# Changing a minibinder against a DUF4160 protein, one residue at a time

The surface covered by this binder was mostly helical, with arginines, a histidine and a tyrosine along it and a patch of loop and strand to one side. It belonged to a DUF4160 domain-containing protein from Actinomycetes. All structures and binding outcomes here were computed rather than measured.

Target sequence: MPKLSFFYGISIYMYPRDHNPPHFHAIYGEFSAQVLISNGLLVNGSLPRRAERLVREWLHAHQNEIYQAWINLQGGKSVEAIEPLR

Starting binder, 92 residues: SSLEEALKLKESPEFKADAKKIVKENGTDAKKALKALKEYVKKKGLKLEWNNFGILAFSLGIEIVKSGGTEEQEQEFLEADYKEAQEAMKKQ

Folding the sequences together gives this model.
Amino acid sequence: MPKLSFFYGISIYMYPRDHNPPHFHAIYGEFSAQVLISNGLLVNGSLPRRAERLVREWLHAHQNEIYQAWINLQGGKSVEAIEPLR
Amino acid sequence: SSLEEALKLKESPEFKADAKKIVKENGTDAKKALKALKEYVKKKGLKLEWNNFGILAFSLGIEIVKSGGTEEQEQEFLEADYKEAQEAMKKQ
Repeated sequence: MPKLSFFYGISIYMYPRDHNPPHFHAIYGEFSAQVLISNGLLVNGSLPRRAERLVREWLHAHQNEIYQAWINLQGGKSVEAIEPLR
Repeated sequence: SSLEEALKLKESPEFKADAKKIVKENGTDAKKALKALKEYVKKKGLKLEWNNFGILAFSLGIEIVKSGGTEEQEQEFLEADYKEAQEAMKKQ
């Protein structure tokens, strides 16, 4: 399970051979959620409001790279870490 | 592809300017903003699948907050988009 990024205590993971629609996993302390790559909505789980906002900011800034990571990972390729939210 | 078209448009200076206009003209009302975005995509001649249309909706939601809307209004807008996408999937 590659860790794509880490910022403000939030860990971002993506799984190979995962179900559609494209999504990643965000973990913050005891909270976890699946996050849609297309629009940043949380599906299946929850995050505190501040963490959710930070994840959406990161997603918006790096959406192309995150989509490429999804495509590559589902295609059996490795993926590089993505710049954390500054 | 539809994904590539959506990502290219989302990043364009043209879309950034047009997103500001959409929010100015329709305010932060979720239904009006979503309808206006749909008309915008049709006017551009793009046939975006519901998933990839969400990329543009995501950017418009950010613009809602930047234009003085609340985070709750952004959430409402994104949920309205996702609800329509789910309904479209059911029709196949």

The binder met the target through helices 1, 4 and 5. Each variant made one change to the running best, initially the starting design.

Variant 1. E11P changed a glutamate in binder helix 1 that had no steady contact with the target. The change appeared highly unfavorable to predicted binding, and the complex could not be modelled with confidence. Proline lacks the backbone NH that a helix needs, so it probably disturbed the helix presenting the binder's L7 and K10.

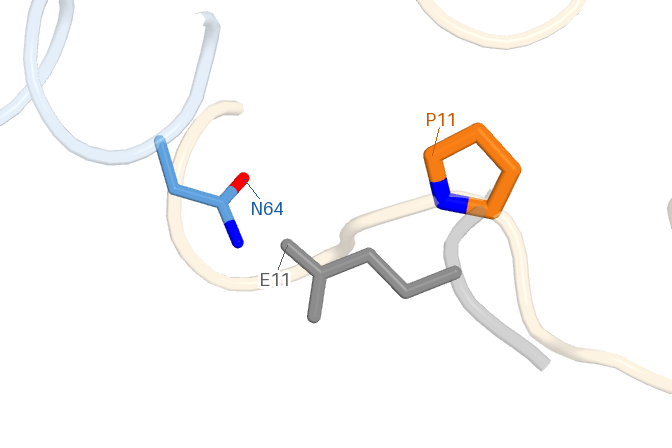
E11P laid onto the earlier design's pose near target N64, with the old side chain gray, the new one orange and target residues blue. The close-ups each come from a single predicted structure, whose polar contacts are dashed; only those that persist from model to model count as bonds in the text.

Variant 2. F58M replaced a phenylalanine in helix 4 that lay against target S38, N39, R56, L59 and H60. The variant was predicted to associate far more readily and became the running best. Methionine kept all these neighbors except S38. Binder Q75 lost its hydrogen bond to target R56, while binder D81 and the backbone of L78 gained hydrogen bonds to target N39. A flexible chain may have fitted better than a rigid ring, letting helix 5 settle against the loop.

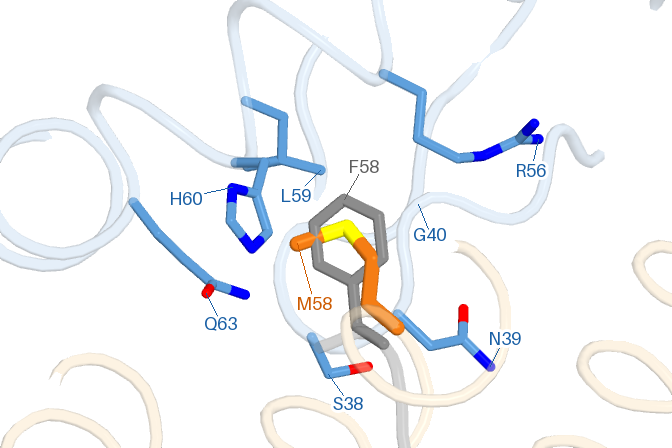
F58M among target S38, N39, R56, L59 and H60.

Variant 3. I55R changed a helix 4 isoleucine that touched target Q63 and Y67 and shared a backbone hydrogen bond with target S38. Modelled affinity dropped steeply. Arginine kept those contacts, but binder L3 lost target Y67 and binder L7 lost target Q63. The long, charged chain may have crowded helix 1.

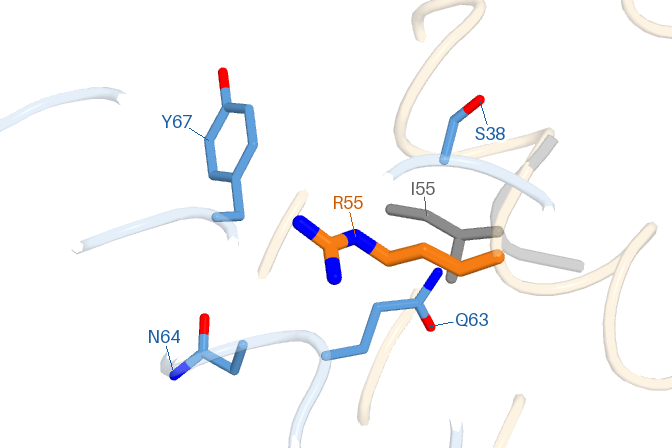
I55R beside target S38, Q63 and Y67.

Variant 4. M58V shortened the methionine that rested on target N39, R56, L59 and H60. Predicted affinity turned out much lower, and no reliable binding arrangement emerged. Valine is also hydrophobic, but was probably too short to fill a space that both methionine and phenylalanine could reach into.

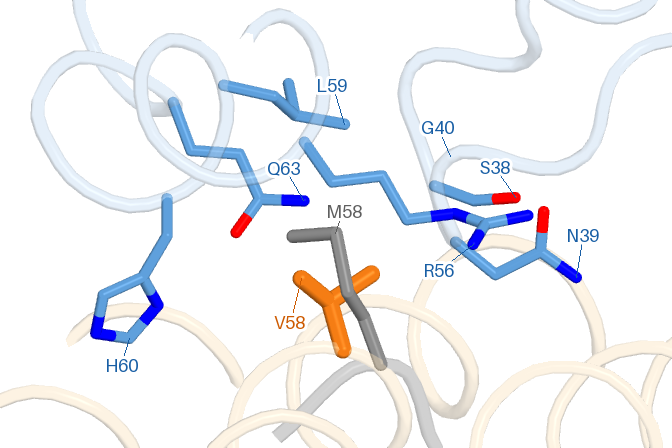
M58V facing target N39, R56, L59 and H60.

Variant 5. E79F swapped a helix 5 glutamate that leaned on target L41. This greatly weakened predicted binding. Phenylalanine still touched that leucine, and binder Q75 gained a hydrogen bond to target E52. A ring beside a leucine looked chemically reasonable, and the contacts did not explain the loss.

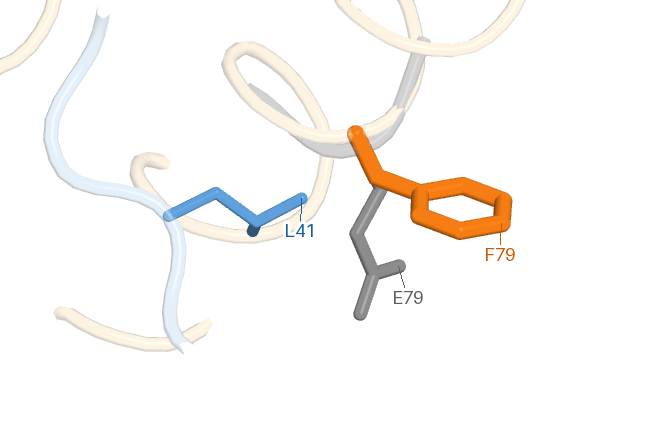
E79F next to target L41.

Variant 6. L78Q changed a helix 5 leucine that contacted target N39, L41 and R56, with its backbone hydrogen-bonded to N39. Computed affinity was far below that of the running best, and the binder's placement became uncertain. The polar amide was probably a poor substitute for a nonpolar surface against the target's leucine and the hydrocarbon stem of its arginine.

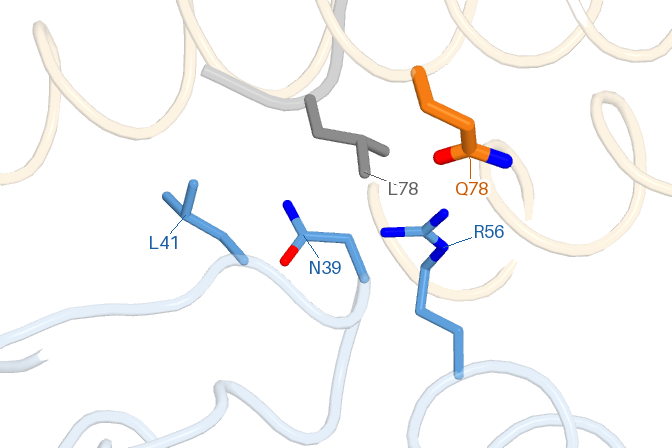
L78Q near target N39, L41 and R56.

Variant 7. K10H replaced a helix 1 lysine that lay along target H60 and hydrogen-bonded to its backbone and to target Q63. The change appeared very unfavorable to predicted binding. Histidine touched Q63 but made neither hydrogen bond, and binder S59 also lost its bond to target H60. The shorter, largely uncharged side chain probably could not reach the same acceptors.

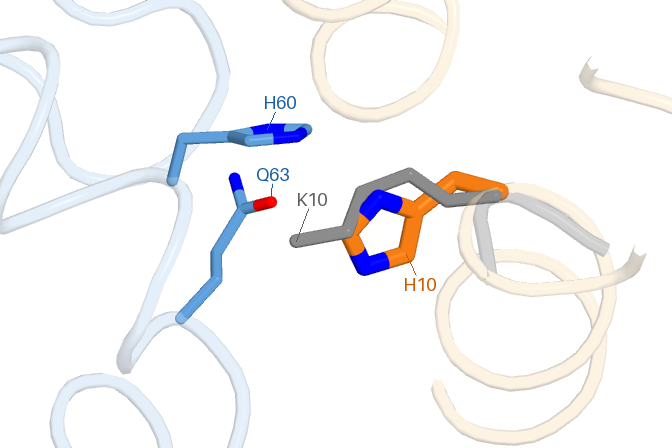
K10H beside target H60 and Q63.

Variant 8. I55F put a ring in place of the isoleucine next to target S38, Q63 and Y67. The variant was predicted to associate less readily. Phenylalanine kept the old contacts and added packing against S38, while binder L7 again lost target Q63. Both larger replacements had fared worse, suggesting limited room, with bulk tolerated better than bulk plus charge.

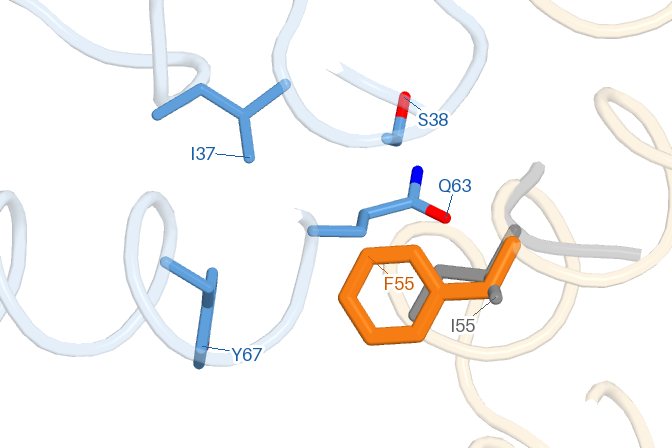
I55F among target I37, S38, Q63 and Y67.

Variant 9. K10R exchanged the lysine bonded to target H60 and Q63 for another basic residue. Modelled affinity was essentially preserved, and lysine stayed. Arginine reproduced the hydrogen bonds, probably because it too is a long, positively charged donor. Elsewhere, binder L7 lost target Q63, so that loss alone was unlikely to explain the results at position 55.

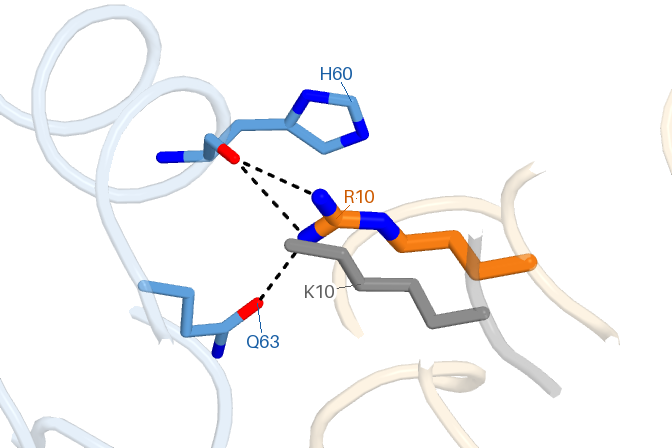
K10R with target H60 and Q63.

Variant 10. L78N returned to the leucine lying against target N39, L41 and R56. Predicted affinity turned out far lower, with no dependable model of the complex. Asparagine is close to leucine in size, so this result and the glutamine one pointed to lost nonpolar surface as the likely cause.

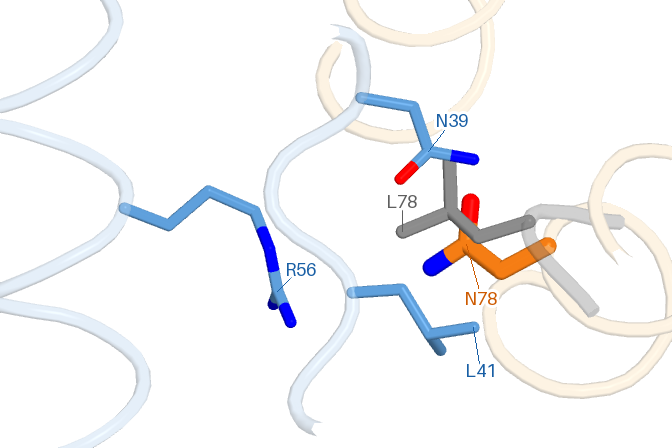
L78N laid onto the earlier design's pose, near target N39, L41 and R56.

Variant 11. L7N changed a helix 1 leucine that rested on target Q63 and N64. It sharply weakened predicted binding. Asparagine retained only N64, and binder M58 lost contact with target R56. Polar target residues still offer carbon surface to pack against, and leucine probably covered it better.

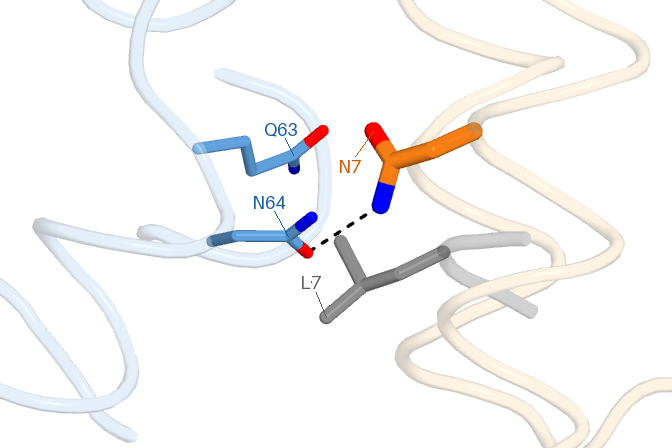
L7N facing target Q63 and N64.

Variant 12. I62V trimmed one carbon from a helix 4 isoleucine in contact with target H60. Computed affinity was much lower than for the running best. Valine only grazed the histidine, and new contacts from binder W50 and N51 did not compensate. Reach seemed to matter here.

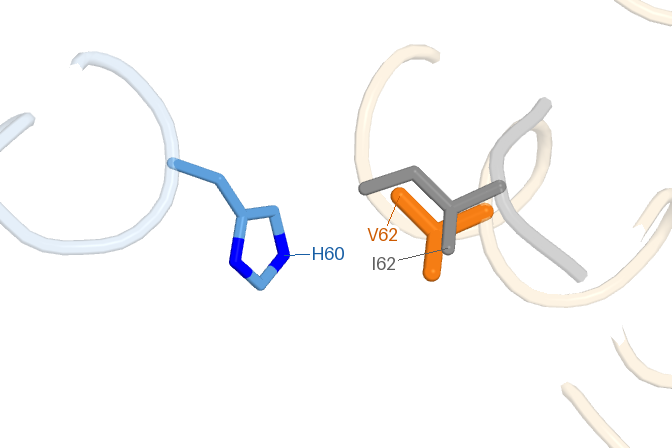
I62V near target H60.

Variant 13. E79K reversed the charge of the glutamate beside target L41. The change appeared unfavorable to predicted binding, though less so than phenylalanine. Lysine kept the contact, and binder Q75 again bonded to target E52. Both replacements removed a negative charge facing an arginine-rich surface, a possible explanation that no direct contact confirmed.

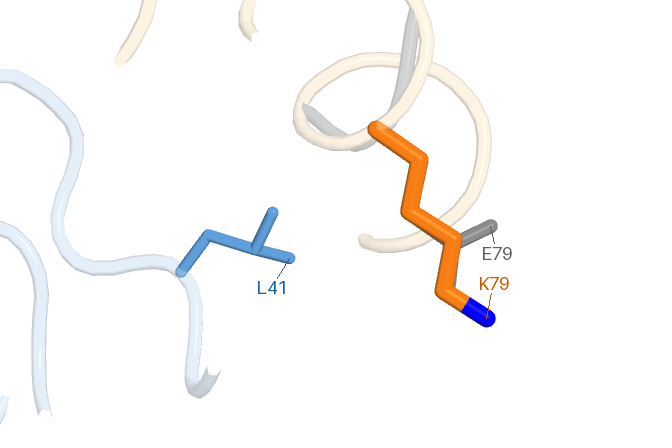
E79K next to target L41.

Variant 14. D81T replaced a helix 5 aspartate that hydrogen-bonded to target N39. The variant was predicted to associate far less readily. Threonine hardly reached the asparagine, and binder L78 lost both its packing and its backbone bond there. Helix 5 may have loosened from the loop with little gained in exchange.

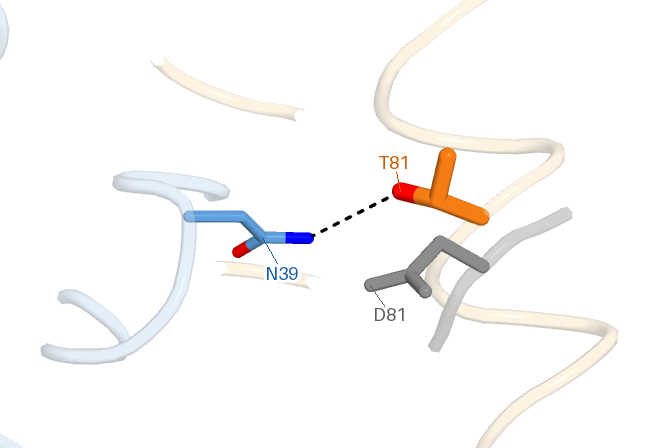
D81T beside target N39.

Variant 15. I62M lengthened the isoleucine that touched target H60. Modelled affinity climbed, and the change joined F58M in the running best. Methionine kept H60 and extended to target R56. Together with the valine result, this suggested that a longer nonpolar chain covered the target helix more fully.

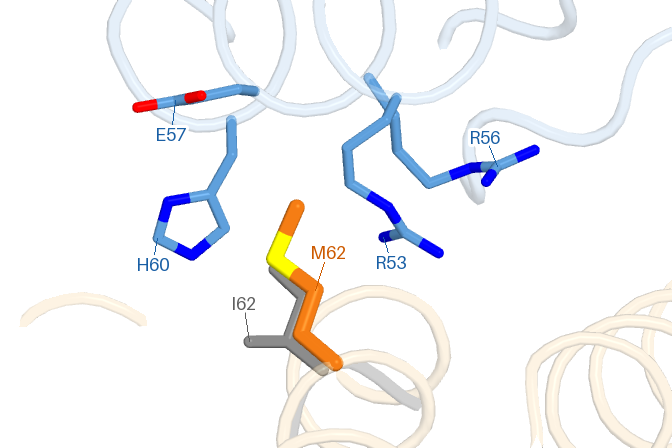
I62M alongside target R53, R56, E57 and H60.

Variant 16. Y82E changed a helix 5 tyrosine that lay across target L36 and L41. Predicted affinity turned out much lower. Glutamate touched only L41, and binder L78 and D81 both lost hold of target N39. A smaller, charged side chain was probably a poor cover for these hydrophobic strand residues.

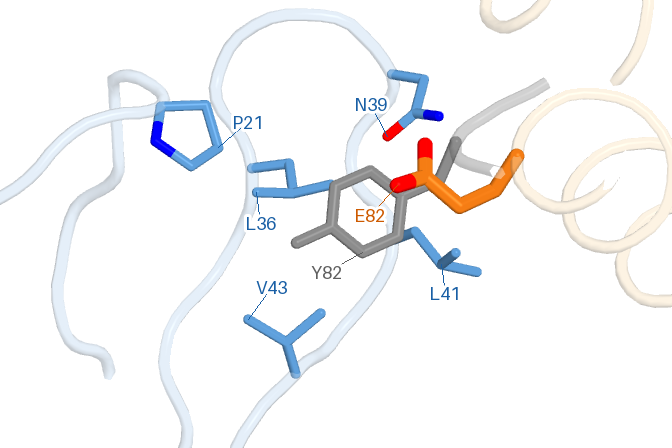
Y82E near target P21, L36, N39, L41 and V43.

Variant 17. K10R was tried again, now alongside M62, with the lysine still bonded to target Q63 and the backbone of H60. It had no appreciable effect on predicted binding and was not kept. Arginine made the same hydrogen bonds and lay against H60, supporting the idea that either long basic residue could serve.

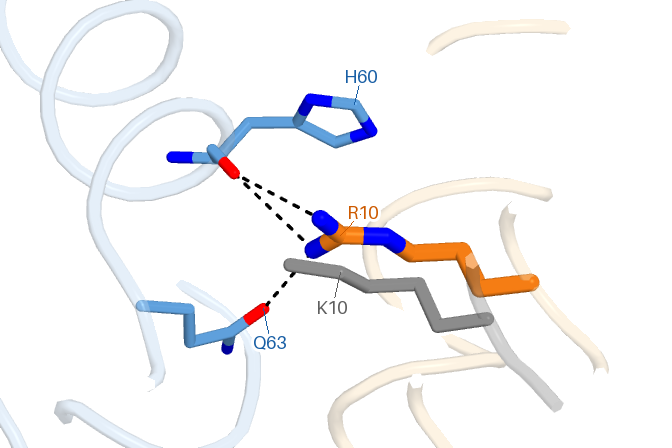
K10R in the M62 background, with target H60 and Q63.

Variant 18. E71K reversed a helix 5 glutamate that formed salt bridges with target R49 and R53. Computed affinity fell far below that of the running best. Lysine brushed R49 and paired with target E52 instead. That pairing probably could not repay the lost bridges and the cost of a positive charge near arginines.

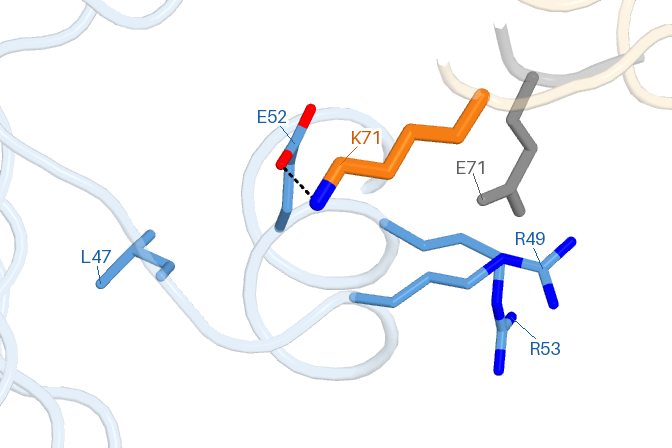
E71K among target R49, E52 and R53.

Variant 19. L78Y enlarged the leucine that met target N39, L41 and R56. The change appeared favorable to predicted binding and was kept. Tyrosine touched only R56, and binder L7, W50 and I55 gained contacts with target Y67, L36 and S38, respectively. Several contacts disappeared, including binder D81's bond to target N39 and binder E71's bridge to target R49, so neither was indispensable. A broad ring may have covered the arginine in a way the small amides could not, although the wider rearrangement could also have contributed.

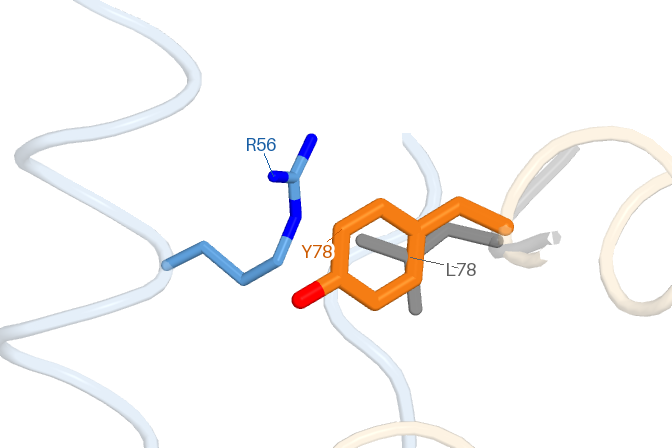
L78Y beside target R56, with the old binder laid onto the new pose.

The best design overall was F58M/I62M/L78Y. It was predicted to bind far better than the starting design, and its interface was modelled with confidence.

Final sequence: SSLEEALKLKESPEFKADAKKIVKENGTDAKKALKALKEYVKKKGLKLEWNNFGILAMSLGMEIVKSGGTEEQEQEFYEADYKEAQEAMKKQ

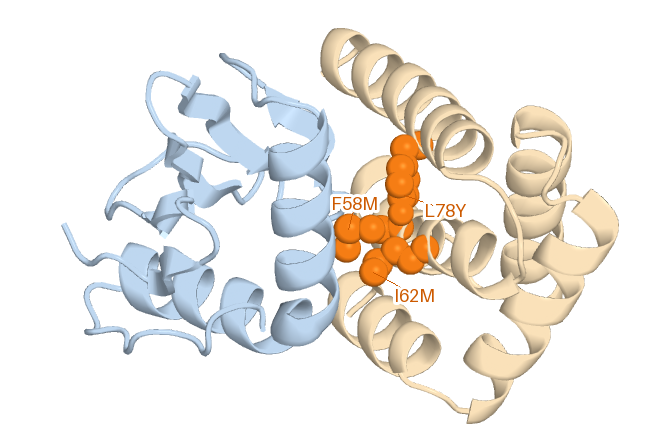
The whole final complex, with the target pale blue, the binder pale orange and the side chains of F58M/I62M/L78Y as orange spheres.

The predictions favored long, flexible, nonpolar side chains over the target helix around R56 and H60, with methionine the best residue tried at binder positions 58 and 62. Nearby they favored leucine at binder position 7 and isoleucine at 55 against target Q63 and Y67, and lysine or arginine at 10 to hydrogen-bond with target Q63 and the H60 backbone. Along binder helix 5 they favored tyrosine at 78 against target R56, tyrosine at 82 over target L41, and glutamate at 71 facing target R53. Keeping the acids at binder positions 79 and 81 also came out ahead, for less certain reasons.

The changes to avoid, by these predictions, were shortening binder positions 10, 58 or 62, enlarging 55, putting amides at 7 or 78, placing an acid at 82 or a positive charge at 71, and interrupting helix 1 with proline.